# Reading the interface between a minibinder and an HU protein

The target is an HU family DNA-binding protein from Chloroflexota. The binder's site runs from a helix across several strands and along an arm of strand and loop rich in arginine and lysine.

Target sequence: MINLRKNDMSARVAAKLGVSRTQGDEALNAVLDTIQEALANGDRVVLTGFGSFEIRNVKARKVRPIRGGKAGSLLTVPEHKRVGFKAGAELSKAAN

Starting sequence of the 64-residue minibinder: HPPSMLEQIAEYDNFFRRNLAEEVKEVHKGDERAIRIVNRLYEEAKTFDDFVEMLMEELGMEEG

Computed backbone of the complex, before any changes:
Amino acid sequence: MINLRKNDMSARVAAKLGVSRTQGDEALNAVLDTIQEALANGDRVVLTGFGSFEIRNVKARKVRPIRGGKAGSLLTVPEHKRVGFKAGAELSKAAN
Amino acid sequence: HPPSMLEQIAEYDNFFRRNLAEEVKEVHKGDERAIRIVNRLYEEAKTFDDFVEMLMEELGMEEG
């Protein structure tokens, strides 16, 4: 297993496009920046054939220790937001 | 200048992590192993949600 980092992916983007490494970096950054800017505005990003990015609202929940901890303790995990990614059918199929 | 949606998430993430870490450590006061786990997970987690899931798994917590 190899851990591919951003600069490894930029090199592969450059190769696919037949362009310089600098142009590959610019292309990858442009895509990533566009997604980040959309999410910063609260927008949902749907890339058909790949997946979607969105801000999700996670409901509050109460939790308690099963083992250990002060008896009768109940903690609140507050309602919060997170960035979510959902793989599309095409991407999911490629994994198998 | 109002913060973007991502900036808001980051601010709440930091606030919620610190508060939850302190509450869990208080619930386990005197349990040095549990406190070490909480401190480690606080540093390792990438988001508040990740921190919650890691806490529930490693300390054994359930919805109550």

Near the binder's N-terminus, Met5, Leu6 and Ile9 cover a patch that includes target Ala40, Ile55 and Lys81. The far end of binder helix 1 reaches the target loop around Gly69, helix 3 faces target Val77, His80 and Arg82, and the C-terminal strand pairs with the target's arm.

All the structures and binding outcomes here come from prediction rather than measurement. Each mutant carries one substitution and is compared with the reference, the most favorably predicted design so far, which is initially the starting sequence.

## The approach to the binder's strand

Problem: What happens when binder leucine 59, in helix 3, changes to aspartate?

Solution: Predicted binding is about the same, and the reference keeps Leu59. The leucine only grazes target Arg67, and the aspartate is similarly peripheral to Ile66 and Arg67. The pose shifts, however: binder Val27 loses its backbone hydrogen bond to target Lys70, while new packing forms on target Pro65 and Ile66. The gains and losses may offset each other.

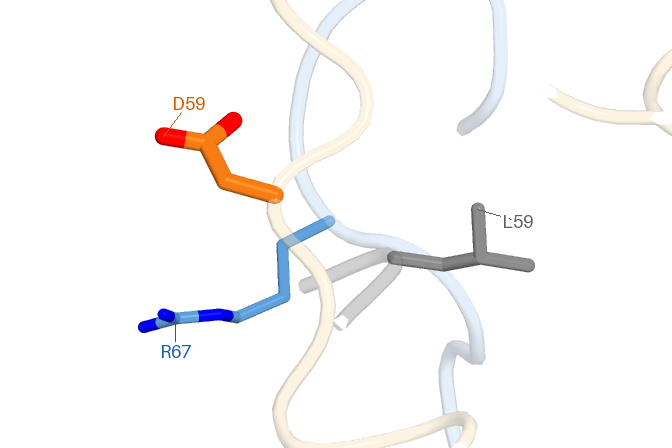
Leucine 59 to aspartate near target Arg67, with the old binder laid onto the new pose, the old side chain gray, the new one orange and the target residue blue. In every panel, a dashed line is a polar contact in that particular model; the text counts only contacts that most of the models share.

Problem: How does changing methionine 61 to leucine affect the binder's strand?

Solution: Predicted binding holds level, so Met61 stays. Both side chains rest against target Val63, Arg64 and Pro65, which suggests that either aliphatic shape covers this surface adequately.

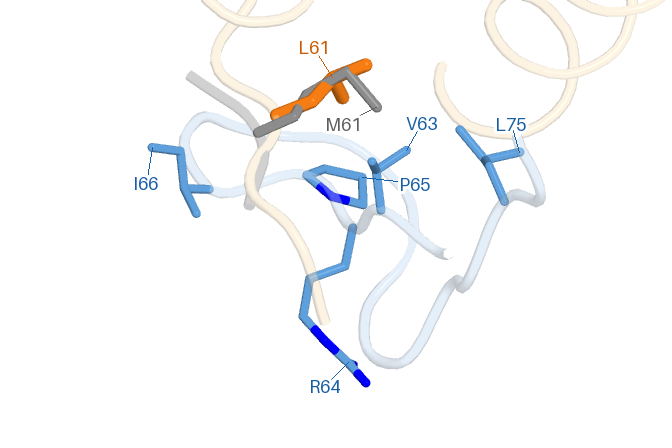
Methionine 61 to leucine beside target Val63, Arg64 and Pro65.

## The helical face and the N-terminal loop

Problem: In binder helix 1, what follows from changing phenylalanine 16 to tryptophan?

Solution: Predicted binding is weaker, and Phe16 is retained. Its ring lies against target Pro78 and His80, whereas the mutant cannot be placed reliably on the target. The larger indole may not fit there, though there are no new contacts to check this against.

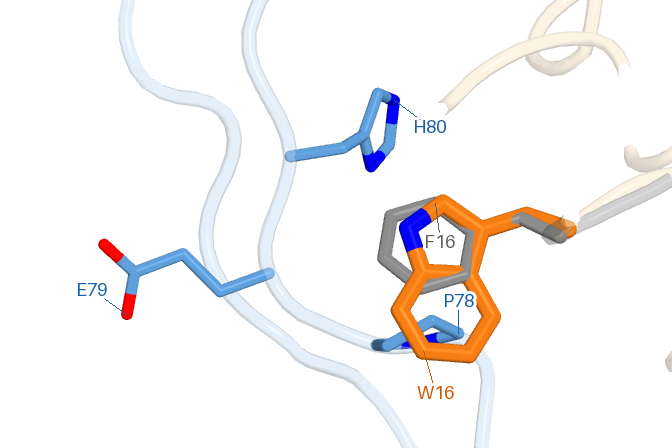
Phenylalanine 16 to tryptophan, with target Pro78, Glu79 and His80.

Problem: Suppose serine 4, in the binder's N-terminal loop, changes to leucine. How does the mutant fare?

Solution: It has weaker predicted binding and is set aside. Ser4 touches target Ala40, but with leucine no dependable complex emerges. Small polar residues often suit the position just before a helix, so a bulky hydrophobic one may unsettle the start of helix 1.

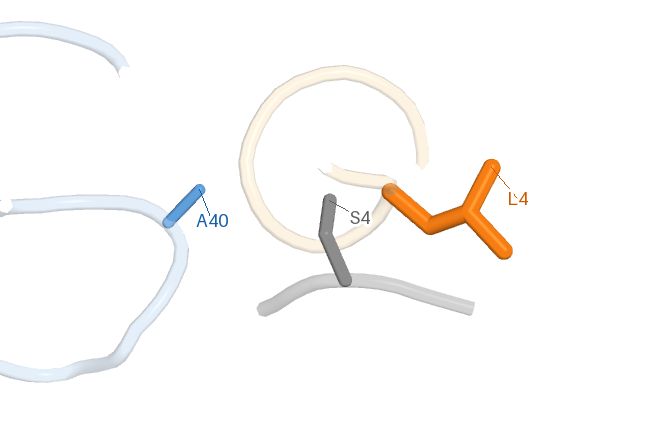
Serine 4 to leucine next to target Ala40.

Problem: What does changing valine 52 to tryptophan do in binder helix 3?

Solution: Predicted binding becomes far weaker, so Val52 remains. Valine makes a compact hydrophobic contact with target Val77, and the tryptophan mutant has no convincing bound arrangement. A likely explanation is that the helix lies too close to the target to admit a double ring.

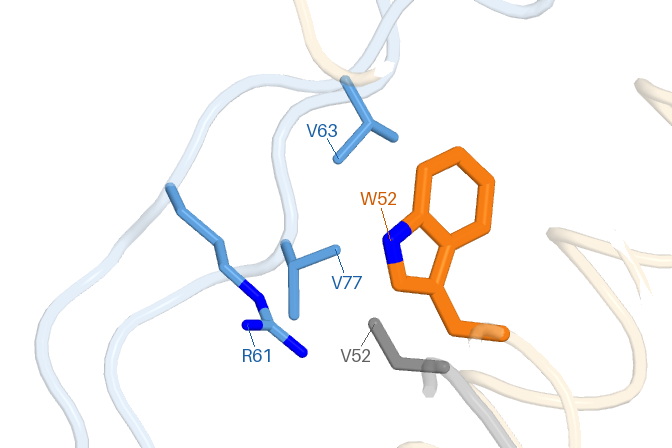
Valine 52 to tryptophan among target Arg61, Val63 and Val77.

Problem: One turn earlier in that helix, what is the effect of phenylalanine 48 to isoleucine?

Solution: Predicted binding is stronger, and Ile48 enters the reference. Phenylalanine contacts target Val77, Pro78 and His80, while isoleucine keeps only Val77 and His80. Elsewhere, binder Glu23 gains target Leu75, and binder Val27 trades target Gly69, Lys70 and Ser73 for Pro65 and Arg67. The smaller hydrophobic side chain may let the binder settle more comfortably.

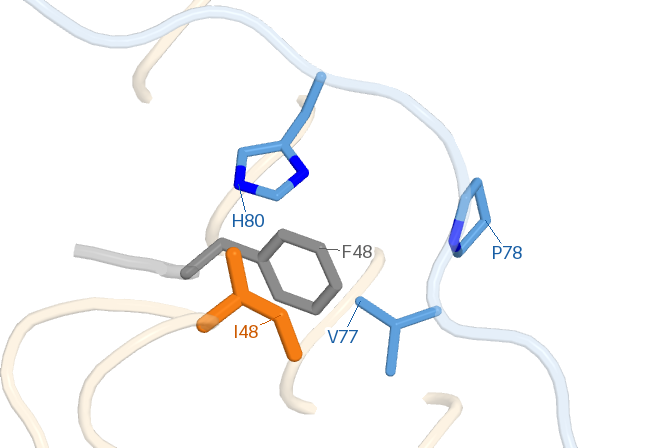
Phenylalanine 48 to isoleucine, facing target Val77, Pro78 and His80.

Problem: How does the binder respond to glutamate 11 to arginine in helix 1?

Solution: There is no appreciable change in predicted binding, and Glu11 stays. Neither residue makes a lasting contact with the target, which probably explains why reversing the charge matters so little.

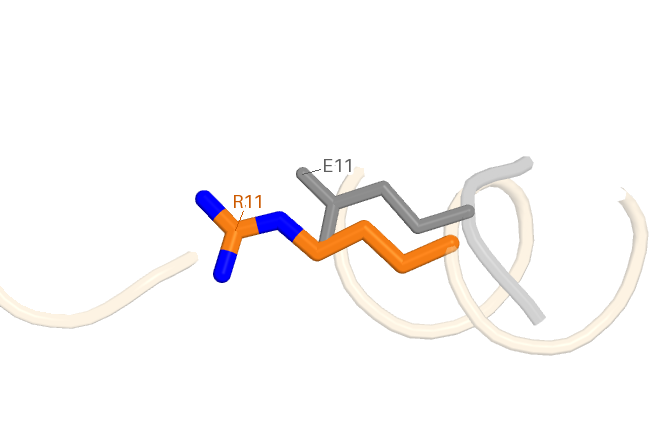
Glutamate 11 to arginine, with no target residue close enough to be drawn.

Problem: What comes of changing threonine 47 to tryptophan, in the loop before binder helix 3?

Solution: The mutant's predicted binding is far weaker, and the reference keeps Thr47. Threonine only brushes target Arg82, yet with tryptophan the binder's placement becomes uncertain. So slight a contact does not explain the loss. The indole may crowd the interface, or threonine may help start the helix.

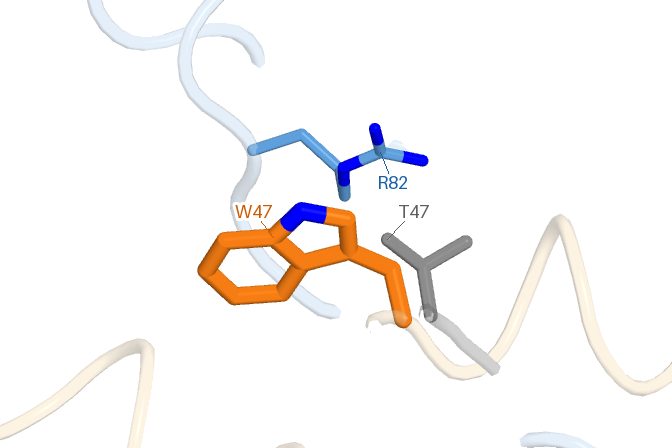
Threonine 47 to tryptophan near target Arg82.

## The target's arm and its loop

Problem: On the binder's strand, how does glutamate 63 to arginine compare with the reference?

Solution: Predicted binding weakens, so Glu63 is kept. Glutamate forms a salt bridge with target Arg61, whereas arginine merely skims target Lys62. Binder Val52 gains a contact with Arg61, apparently without compensating. Repulsion between the added positive charge and this basic stretch is a plausible cause.

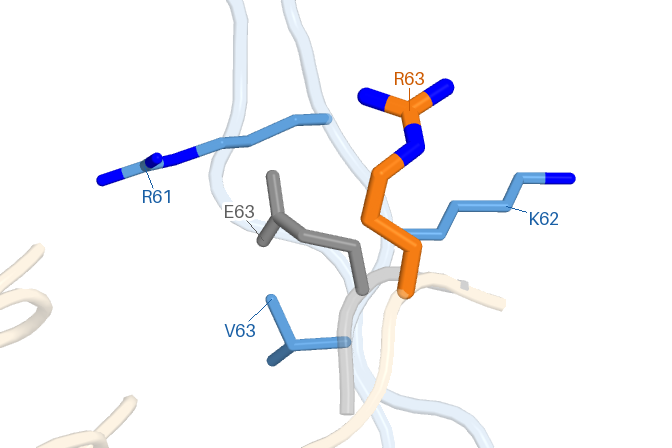
Glutamate 63 to arginine alongside target Arg61, Lys62 and Val63.

Problem: What if glycine 60, in the loop leading into that strand, changes to phenylalanine?

Solution: Far weaker binding is predicted, and Gly60 remains. Its backbone hydrogen bonds to that of target Ile66, while the mutant yields no trustworthy pose. Glycine can adopt backbone angles that strain other residues, and the turn may need that freedom or simply lack room for a ring.

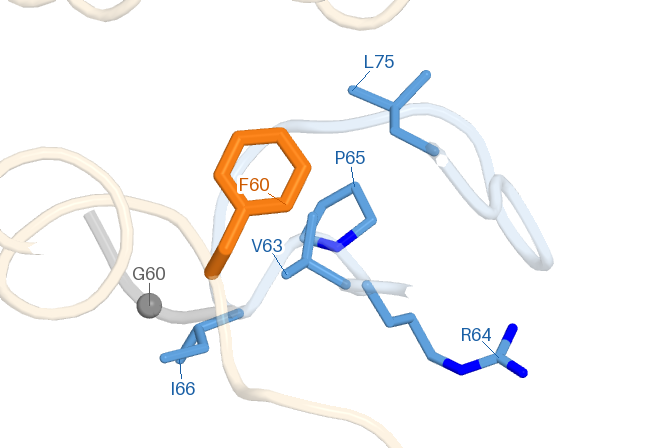
Glycine 60 to phenylalanine, with target Arg64, Pro65 and Ile66.

Problem: At the far end of binder helix 1, what results from histidine 28 to phenylalanine?

Solution: This mutant has stronger predicted binding and becomes the reference, carrying Phe28 with Ile48. Histidine leans on target Arg67, whereas phenylalanine lies against Pro65 and Gly69. Binder Val27 and Lys29 give up hydrogen bonds to target Arg67, Val27 recovers target Gly69 and its backbone bond to Lys70, and binder Val24 meets target Leu75. A nonpolar ring plausibly suits the surface offered by proline and glycine.

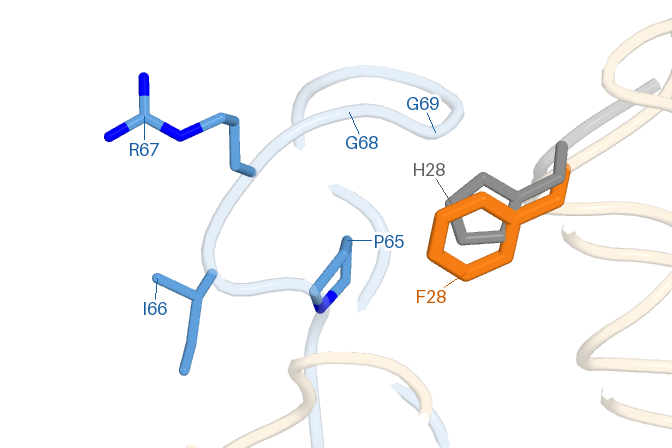
Histidine 28 to phenylalanine beside the target stretch from Pro65 to Gly69.

Problem: What does glycine 64 to valine do at the binder's C-terminus?

Solution: Predicted binding stays much the same, and the substitution is not carried forward. Valine preserves the backbone hydrogen bond with target Lys62 and adds packing on Lys62, Arg64 and Leu74. Such contacts may be worth little at a chain end, which tends to be mobile.

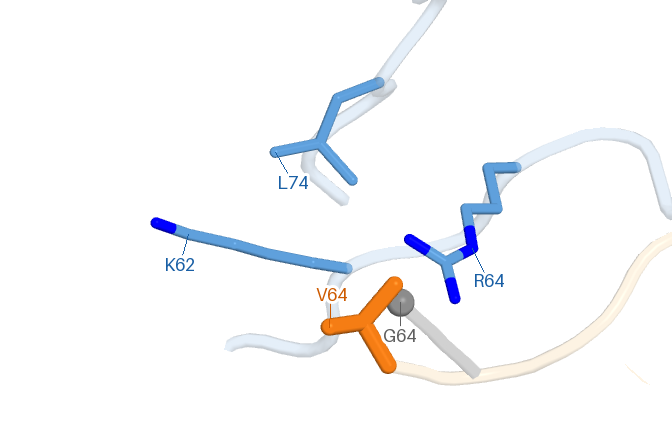
Glycine 64 to valine among target Lys62, Arg64 and Leu74.

Problem: How does valine 27 to tryptophan play out in binder helix 1?

Solution: Predicted binding is far weaker, so Val27 stays. Valine nestles against target Pro65, Gly69, Ser73 and Leu75, with its backbone bonded to Lys70. Tryptophan still touches the loop but loses both Leu75 and that hydrogen bond. Binder Glu23 also parts from target Leu75, and binder Phe28 from target Gly69, suggesting that the bulk disrupts a close fit.

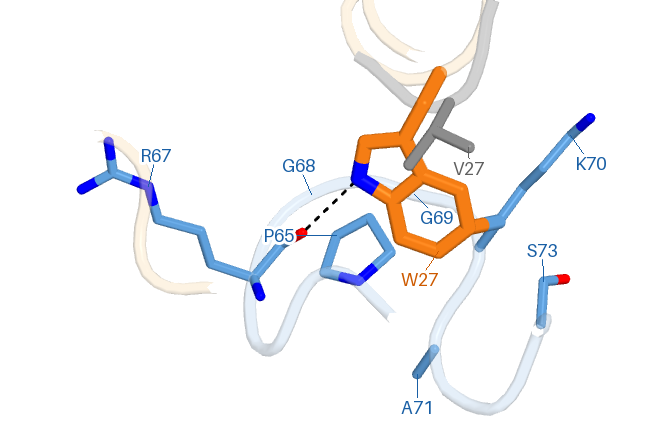
Valine 27 to tryptophan, with target Pro65, Gly69, Lys70 and Ser73.

## Polar positions across the interface

Problem: In binder helix 3, what is the consequence of aspartate 49 to tryptophan?

Solution: The substitution gives weaker predicted binding and is dropped. Asp49 hydrogen bonds to target His80 and forms a salt bridge with Arg82. Tryptophan instead lies against target Val58 and Arg82, and this packing seems a poor exchange for the polar pairing.

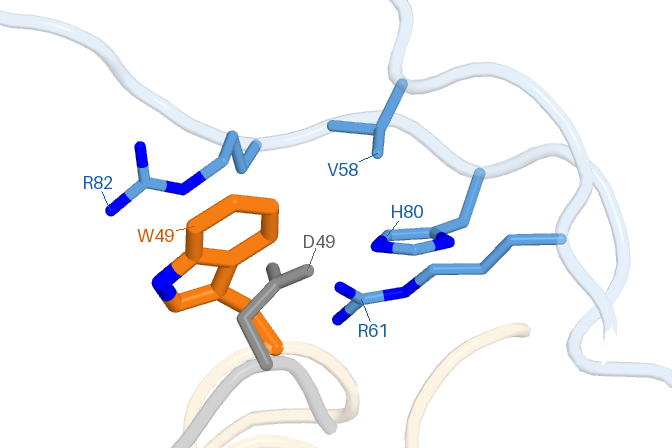
Aspartate 49 to tryptophan near target Val58, His80 and Arg82.

Problem: Where does changing binder glutamate 63 to glutamine lead?

Solution: Predicted binding is essentially unchanged, and Glu63 remains. A hydrogen bond and packing replace the salt bridge with target Arg61, which binder Val52 now touches too. A negative charge therefore appears dispensable here.

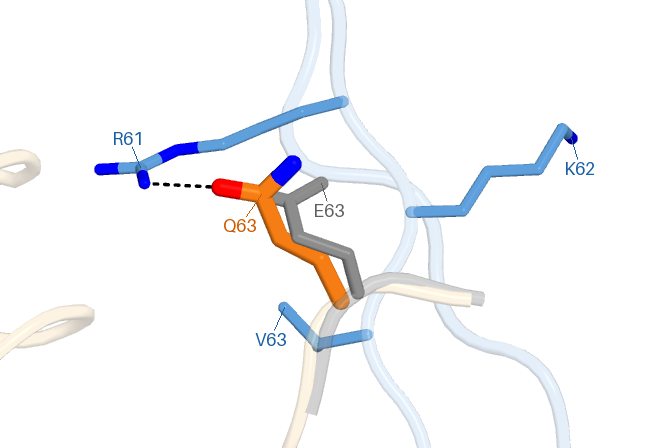
Glutamate 63 to glutamine beside target Arg61, Lys62 and Val63.

Problem: What happens with glutamate 23 to serine in binder helix 1?

Solution: The mutant roughly matches the reference in predicted binding, so Glu23 is retained. Both residues touch target Leu75, a contact that seems to need neither the length nor the charge of glutamate.

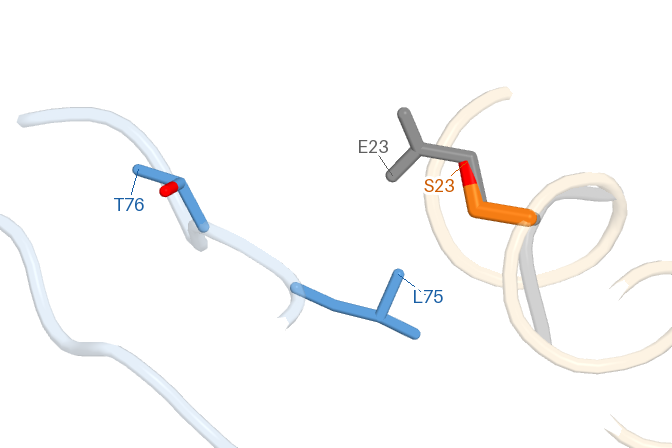
Glutamate 23 to serine, with target Leu75 and Thr76.

Problem: In the binder's N-terminal loop, how does serine 4 to asparagine fare?

Solution: Stronger binding is predicted, and Asn4 joins the reference. Both residues sit against target Ala40, so the contacts do not explain the gain. Asparagine can cap a helix through a side-chain hydrogen bond, which leucine cannot do, and its geometry may suit this spot better than serine's.

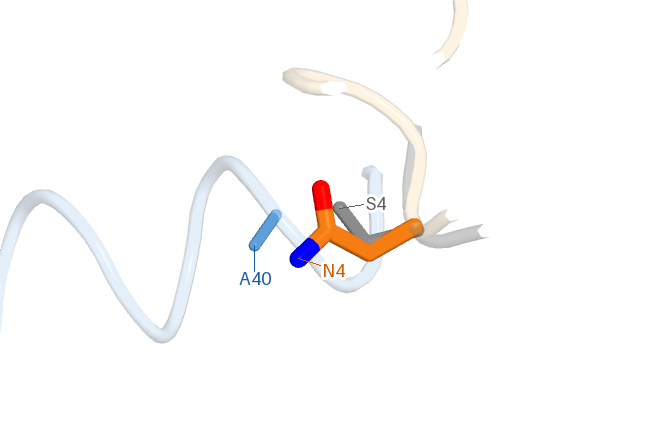
Serine 4 to asparagine next to target Ala40.

Problem: What is the effect of changing binder glutamate 63 to isoleucine?

Solution: Predicted binding is about level, and the reference keeps Glu63. The salt bridge gives way to glancing contact with target Arg61, Lys62 and Val63, and Arg61 pairs with binder Asp49 in place of binder Glu53. With glutamine also tolerated, the penalty for arginine probably reflects its positive charge more than the missing bridge.

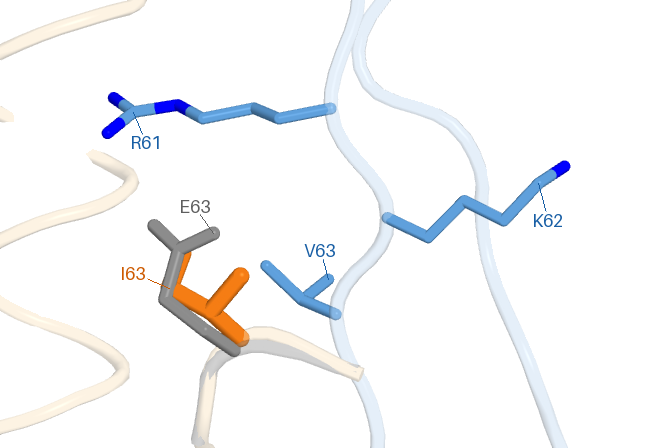
Glutamate 63 to isoleucine alongside target Arg61, Lys62 and Val63.

## The interface as a whole

The best design in the series combines serine 4 to asparagine, histidine 28 to phenylalanine and phenylalanine 48 to isoleucine. Its predicted binding is far stronger than that of the starting design, and its interface is modelled with confidence.

Final sequence: HPPNMLEQIAEYDNFFRRNLAEEVKEVFKGDERAIRIVNRLYEEAKTIDDFVEMLMEELGMEEG

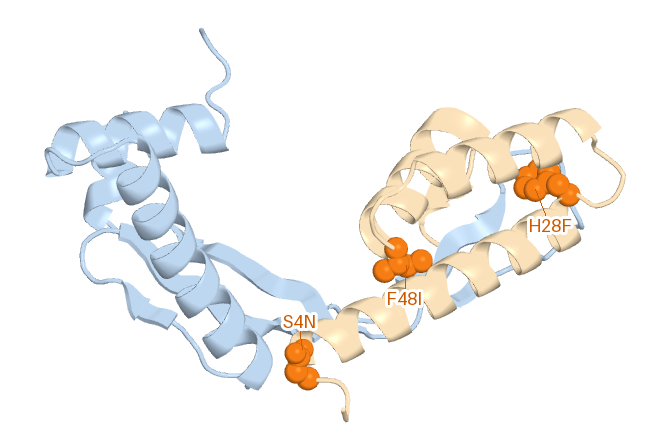
The whole final complex, with the target pale blue, the binder pale orange and the side chains that differ from the start shown as orange spheres.

The predictions favor a binder whose hydrophobic side chains are sized to each patch. In the model, binder Met5, Leu6 and Ile9 cover the area around target Ala40 and Ile55, although no mutant tests them. Just before them, at position 4, asparagine is preferred to serine and serine to leucine. Phenylalanine suits binder position 16, against target Pro78 and His80, and position 28, against target Pro65 and the glycine-rich loop. Compact branched residues suit binder positions 27, 48 and 52.

Among the polar contacts, the predictions favor binder Asp49 opposite target His80 and Arg82. Backbone pairing along the arm runs through binder Gly60, Glu62 and Gly64, with either methionine or leucine packing at position 61. Binder position 63 accepts the acidic and neutral residues tried, and positions 11, 23, 59 and 64 each tolerate their one tested substitution.

The substitutions to avoid, by these predictions, are arginine at binder position 63, leucine at 4, phenylalanine in place of Gly60, and tryptophan at 16, 27, 47, 49 or 52.